Side-chain substitutions in a minibinder for a Sphingomonas protein

The target is a nuclear transport factor 2 family protein from Sphingomonas sp.

Target sequence: MKTLSFVRRTSVIAAAIFAVAATPVFAQTDARVAAEIIKLAQAQIDATVAQRPVTERMSAISEDYTLFQAFSNTRIDGKDAVVALNSATDLGGGKTLVTRMLNSRVQVYGDMAILTYNTYSINQDREGATSAEQARVTRVYAQRGGRWQNVHTHISRPAMPN

Starting binder sequence: SYDEFRKELFGLMLEYVQRVKDNTSDPVDGAALDRMKALNDAGEHDELYFAVEAFLDDSAGNKRLQVLREFLPFVAPQ

All structures and binding effects described here come from computational prediction, not laboratory measurement.

Is a candidate with lysine in place of Leu9, arginine in place of Lys63 and leucine in place of Phe71 a stronger binder than the starting design?

Prediction: No, much weaker. The model cannot place it reliably on the target. In the starting design, Leu9 in helix 1 rests against target Leu102 and Tyr120, Phe71 in helix 4 meets target Tyr120, Ile122 and Ala132, and Lys63 only grazes target Thr130. Putting a charge on this largely nonpolar strand surface while shrinking a side chain that covers it is plausibly costly, though the individual effects cannot be separated. The starting design remains the working design.

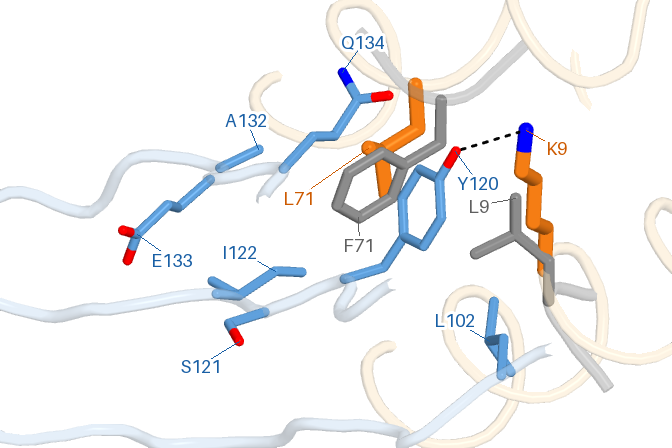
Lysine in place of Leu9 and leucine in place of Phe71 near target Leu102, Tyr120, Ile122 and Ala132, with old side chains gray, new ones orange and target residues blue. In every panel, a dashed line is a polar contact in that particular model; a bond that most other predictions lack is treated as absent in the text.

With alanine in place of Leu9, does the binder hold the target more tightly?

Prediction: No, binding is far weaker. Ala9 still touches target Tyr120 but does not reach Leu102, and new contacts elsewhere, such as binder Phe5 with target Asn118, do not compensate. This suggests that position 9 needs hydrophobic bulk that a methyl group cannot supply.

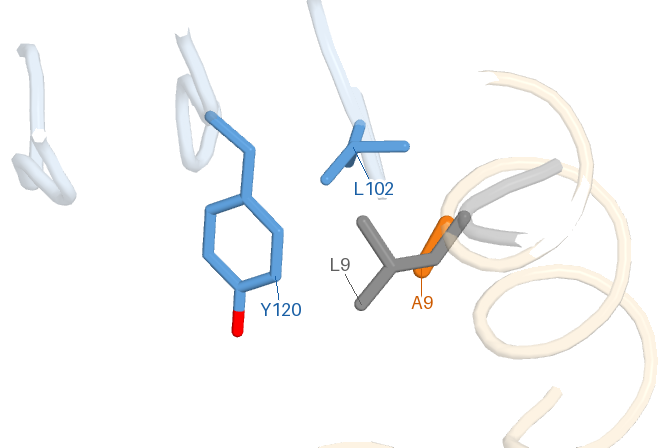
Alanine in place of Leu9, beside target Leu102 and Tyr120.

Is the candidate with tyrosine in place of Arg19 a stronger binder?

Prediction: Yes, stronger. Both side chains lie against target Leu97 from helix 1. The partner is unchanged, so the gain may come from an aromatic ring covering a leucine better than a flexible, charged arginine does. This candidate becomes the working design.

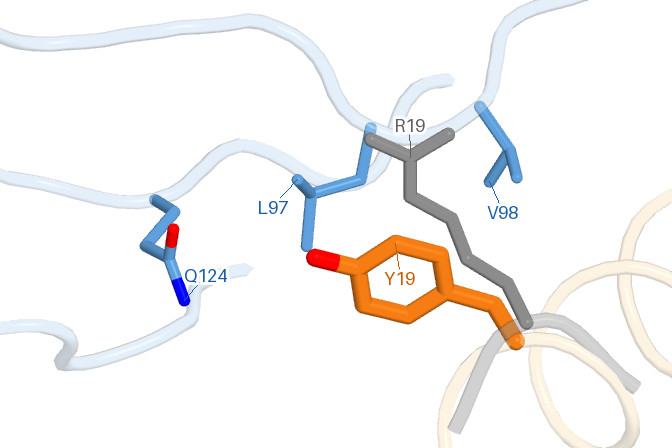
Tyrosine in place of Arg19, with target Leu97, Val98 and Gln124.

Which way does affinity move with glutamate in place of Leu12?

Prediction: Sharply downward. Leu12 sits in the middle of helix 1's binding face, against target Val98, Thr99, Arg100 and Tyr120, and the glutamate candidate has no dependable bound structure. Burying a carboxylate there probably costs more than the nearby arginine can repay.

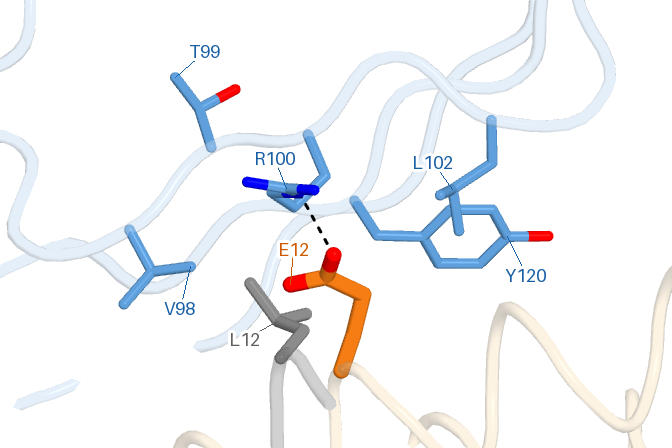
Glutamate in place of Leu12, among target Val98, Thr99, Arg100, Leu102 and Tyr120.

Up, down or flat: how does binding respond to glutamate in place of Ala31, phenylalanine in place of His45 and glutamine in place of Phe74?

Prediction: Up. Positions 31 and 45, in helices 2 and 3, have no lasting target contact before or after. In helix 4, Phe74 lay against target Tyr120 and Gln134, whereas Gln74 gives up Gln134 but both touches Tyr120 and hydrogen-bonds to it. A backbone hydrogen bond also appears between binder Glu8 and target Arg100. Glutamine's amide is a reasonable partner for tyrosine, but no substitution here is tested alone, so the credit is shared. All three enter the working design.

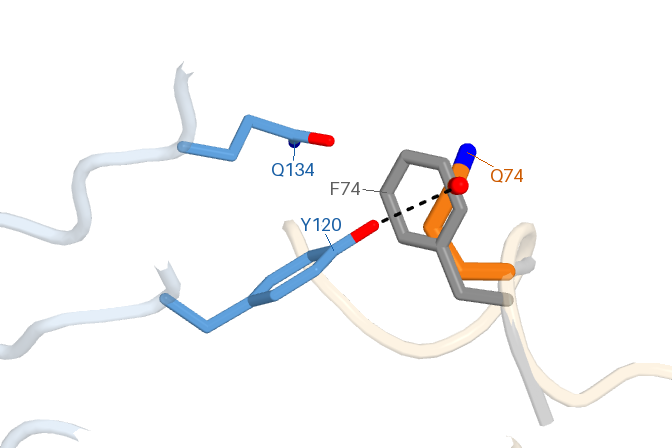
Glutamine in place of Phe74, near target Tyr120 and Gln134.

Does glutamine in place of Lys37 give a stronger binder than the working design?

Prediction: No, an equivalent one. Neither residue at this helix 2 position engages the target. The backbone hydrogen bond between binder Glu8 and target Arg100 disappears without evident cost, so it seems dispensable. Lys37 stays.

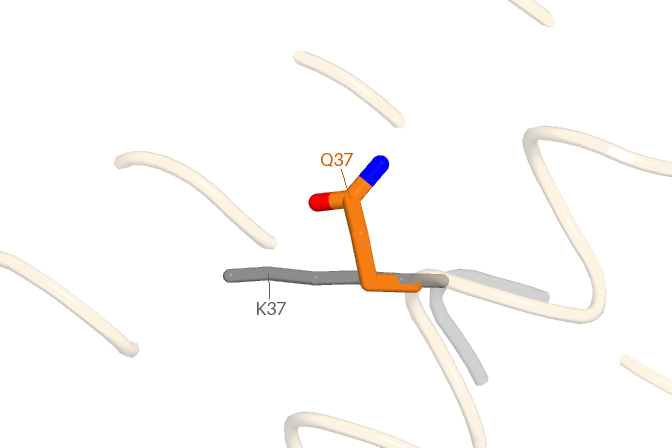
Glutamine in place of Lys37, with no target residue close enough to draw.

Does the binder grip the target more tightly with arginine in place of Lys7?

Prediction: No, binding is essentially unchanged. Although it belongs to helix 1, position 7 makes no steady target contact with either residue, and the positive charge is preserved. The substitution is not kept.

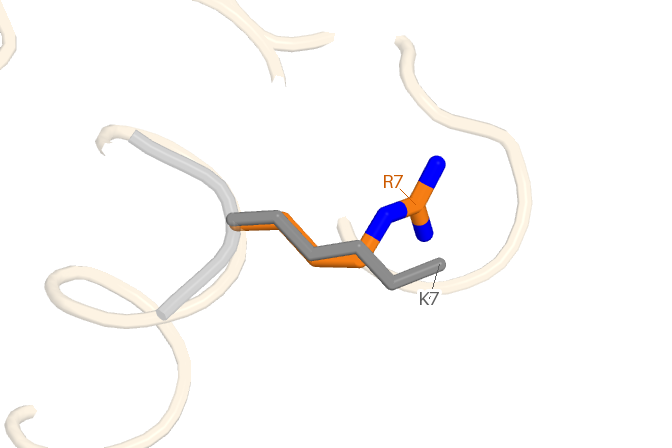
Arginine in place of Lys7, with no target residue nearby.

Is a candidate with methionine in place of Leu12, methionine in place of Glu70 and histidine in place of Phe71 a stronger binder?

Prediction: No, it is a much weaker one. Met12 keeps leucine's partners, and Met70 adds target Gln134 to the existing Ala132 contact. His71 keeps target Tyr120 and Ala132 and hydrogen-bonds to the Ser121 backbone, but loses Ile122, which binder Leu68 now meets. A polar ring at position 71 or a more flexible chain at 12 could be responsible, though the contacts do not settle which. New contacts evidently need not mean better predicted binding.

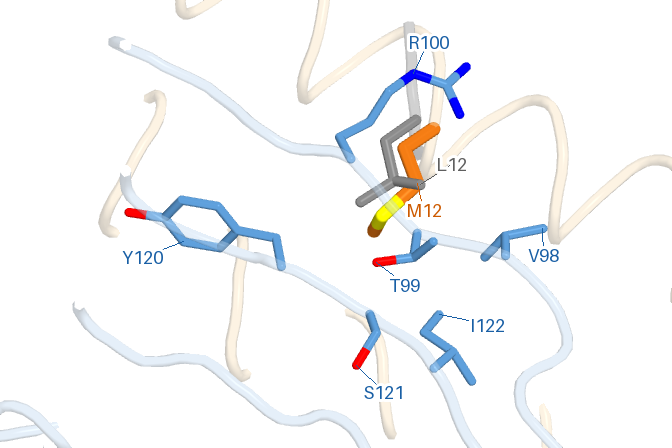
Methionine in place of Leu12, with target Val98, Thr99, Arg100 and Tyr120.

In which direction does affinity shift with leucine in place of Tyr16?

Prediction: Downward. Leu16, in helix 1, retains tyrosine's contacts with target Val98 and Ile122 and adds Leu97, while binder Arg64 gains hydrogen bonds to target Gly128 and Thr130. The backbone bond from binder Glu8 is lost, but that was harmless earlier. The contacts do not explain the decline, although a broad ring may simply fit this surface better.

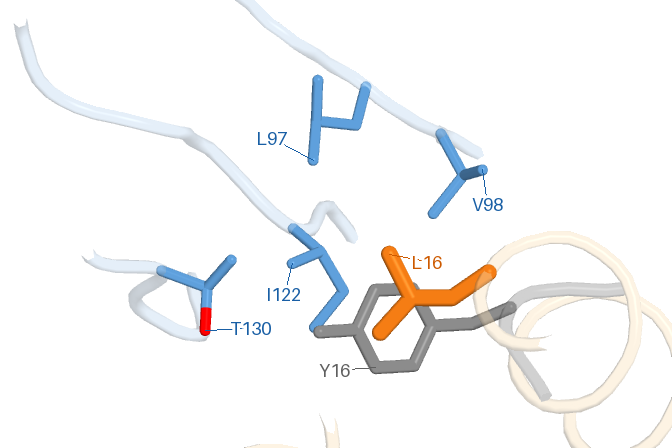
Leucine in place of Tyr16, near target Leu97, Val98, Ile122 and Thr130.

Does binding go up, go down or stay flat with methionine in place of Glu8, aspartate in place of Glu15 and alanine in place of Val67?

Prediction: Down, by a lot. In the working design, both helix 1 glutamates form salt bridges with target Arg100. Met8 loses Arg100 and touches only Leu102, while Asp15 keeps its bridge but no longer reaches target Val98. In helix 4, Val67 sat against target Ile122 and Thr130, whereas Ala67 merely brushes Thr130 and Ala132. Lost charge pairing and thinner packing may both contribute.

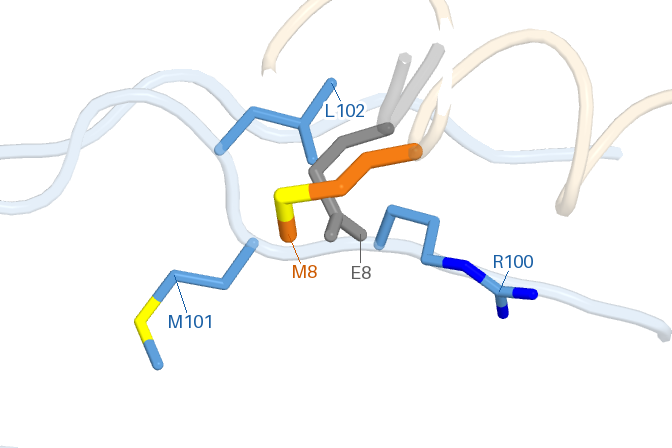
Methionine in place of Glu8, beside target Arg100, Met101 and Leu102.

Is a candidate with aspartate in place of Glu8, aspartate in place of Glu15 and glutamate in place of Leu68 stronger than the working design?

Prediction: No, weaker. Asp8 retains the charge and the contact with target Leu102, yet loses Arg100, apparently for lack of reach. Asp15 again bridges to Arg100 without touching Val98. Glu68, like the leucine before it, only skims target Ile122. Side-chain length seems to matter alongside charge, although none of these substitutions is isolated.

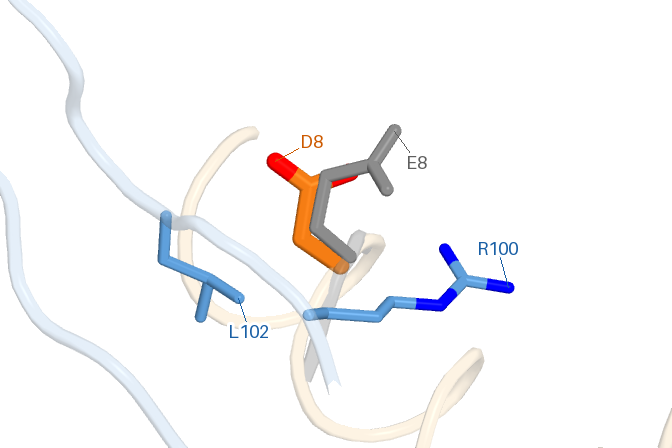
Aspartate in place of Glu8, with target Arg100 and Leu102.

Is the target bound more tightly with glutamate in place of Asp22?

Prediction: No, binding is about the same. This helix 1 position lies beyond the stretch that contacts the target, and the longer acid finds no partner either. Asp22 stays.

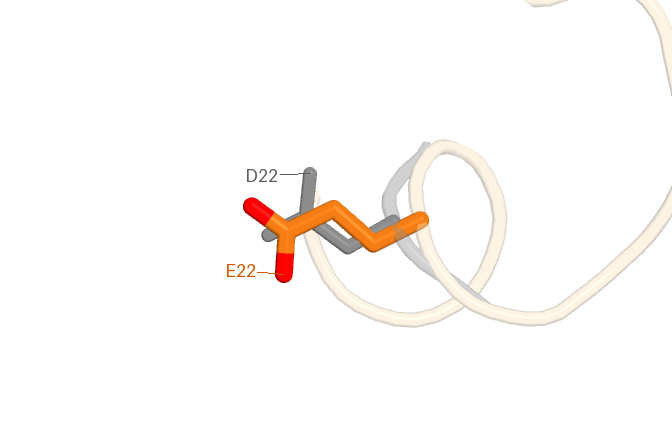
Glutamate in place of Asp22, with no target residue in range.

Do phenylalanine in place of Tyr2, lysine in place of Asp22 and proline in place of Glu70 make a stronger binder?

Prediction: No, it binds about as well. Positions 2 and 22 remain clear of the target. Pro70 gives up the contact with target Ala132 and the Glu8 backbone bond lapses, while binder Tyr16 gains packing and a hydrogen bond with target Thr130. Either Glu70 contributes little or the changes offset each other. The working design is unchanged.

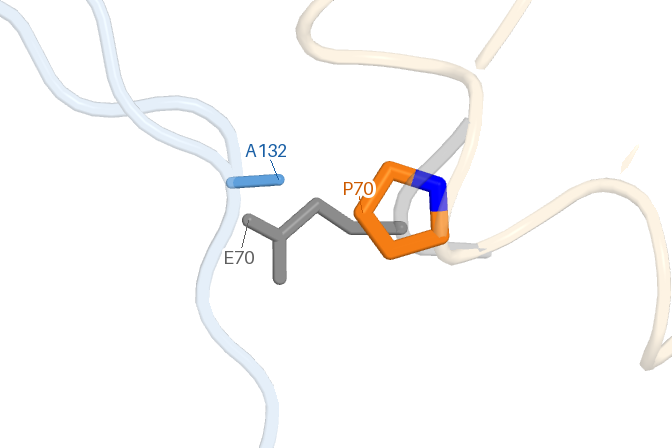
Proline in place of Glu70, near target Ala132.

Where does affinity go with glutamate in place of Leu9, tryptophan in place of Tyr19 and glutamate in place of Arg64?

Prediction: Steeply downward, with no trustworthy placement on the target. In the working design, Leu9 meets target Tyr120, Tyr19 covers target Leu97, and Arg64 only grazes target Thr130. A charge at position 9 is the likeliest cause, given the lysine and alanine candidates, but the other substitutions cannot be cleared.

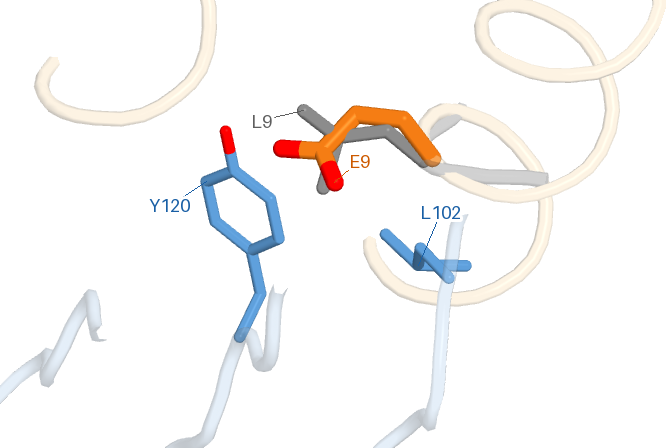
Glutamate in place of Leu9, beside target Leu102 and Tyr120.

Up, down or flat: what does aspartate in place of Leu12 do to binding?

Prediction: Far down. As with glutamate, the model finds no convincing complex. Both acids have this effect on their own, which suggests that the patch formed by target Val98, Thr99, Arg100 and Tyr120 needs a nonpolar occupant, despite the arginine's charge.

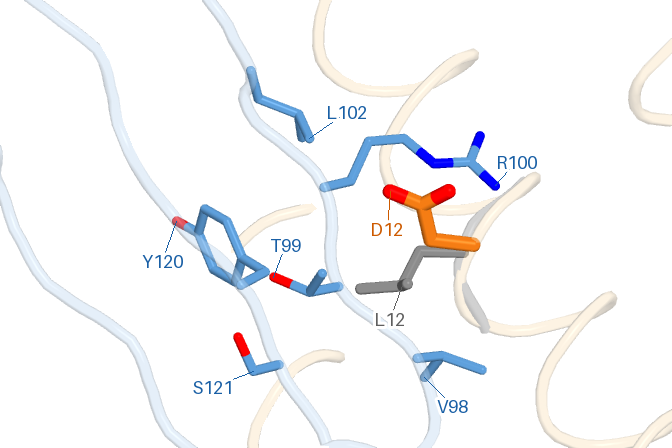
Aspartate in place of Leu12, laid onto the earlier design's pose near target Val98, Thr99, Arg100 and Tyr120.

Is the candidate with glutamate in place of Asp34 a stronger binder than the working design?

Prediction: No, equivalent. Neither acid makes lasting contact with the target from this helix 2 position, and Asp34 is retained.

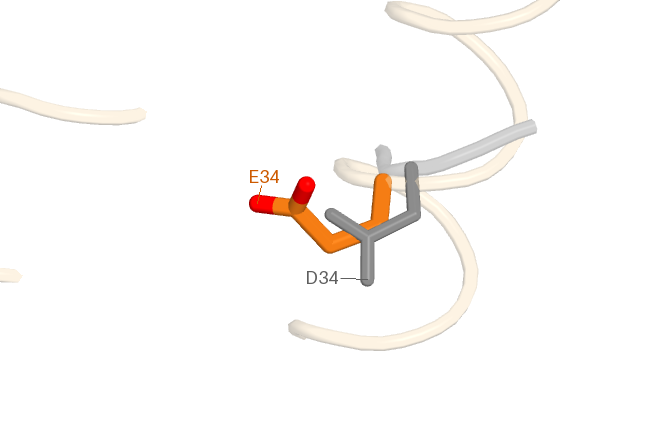
Glutamate in place of Asp34, with no target residue close enough to show.

The best design overall carries tyrosine in place of Arg19, glutamate in place of Ala31, phenylalanine in place of His45 and glutamine in place of Phe74. It is predicted to bind better than the starting design, and its interface is modelled with confidence.

Final binder sequence: SYDEFRKELFGLMLEYVQYVKDNTSDPVDGEALDRMKALNDAGEFDELYFAVEAFLDDSAGNKRLQVLREFLPQVAPQ

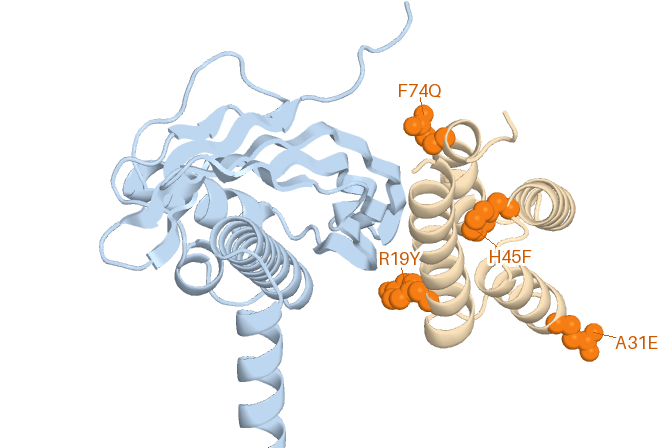
The final complex, with the target pale blue, the binder pale orange and the side chains that differ from the start as orange spheres.

For this target, the predictions favor a largely hydrophobic face on binder helices 1 and 4, laid across the strands bearing target Leu97, Val98, Leu102, Tyr120 and Ile122. The clearest preferences are leucine at binder positions 9 and 12 and tyrosine at 16 and 19. Phe5, whose role is untested, also covers this surface. Evidence from combined substitutions supports keeping Val67 and Phe71 against target Ile122, glutamates at 8 and 15 long enough to reach target Arg100 and Val98 respectively, and Gln74 as a hydrogen-bonding partner for target Tyr120.

The predictions disfavor acids at binder position 12, a small or probably a charged residue at 9, and leucine at 16. More tentatively, they disfavor shorter side chains at 8, 15 and 67 and replacing the phenyl ring at 71. The substitutions tried at positions without target contact, such as 7, 22, 34 and 37, leave predicted binding about where it was.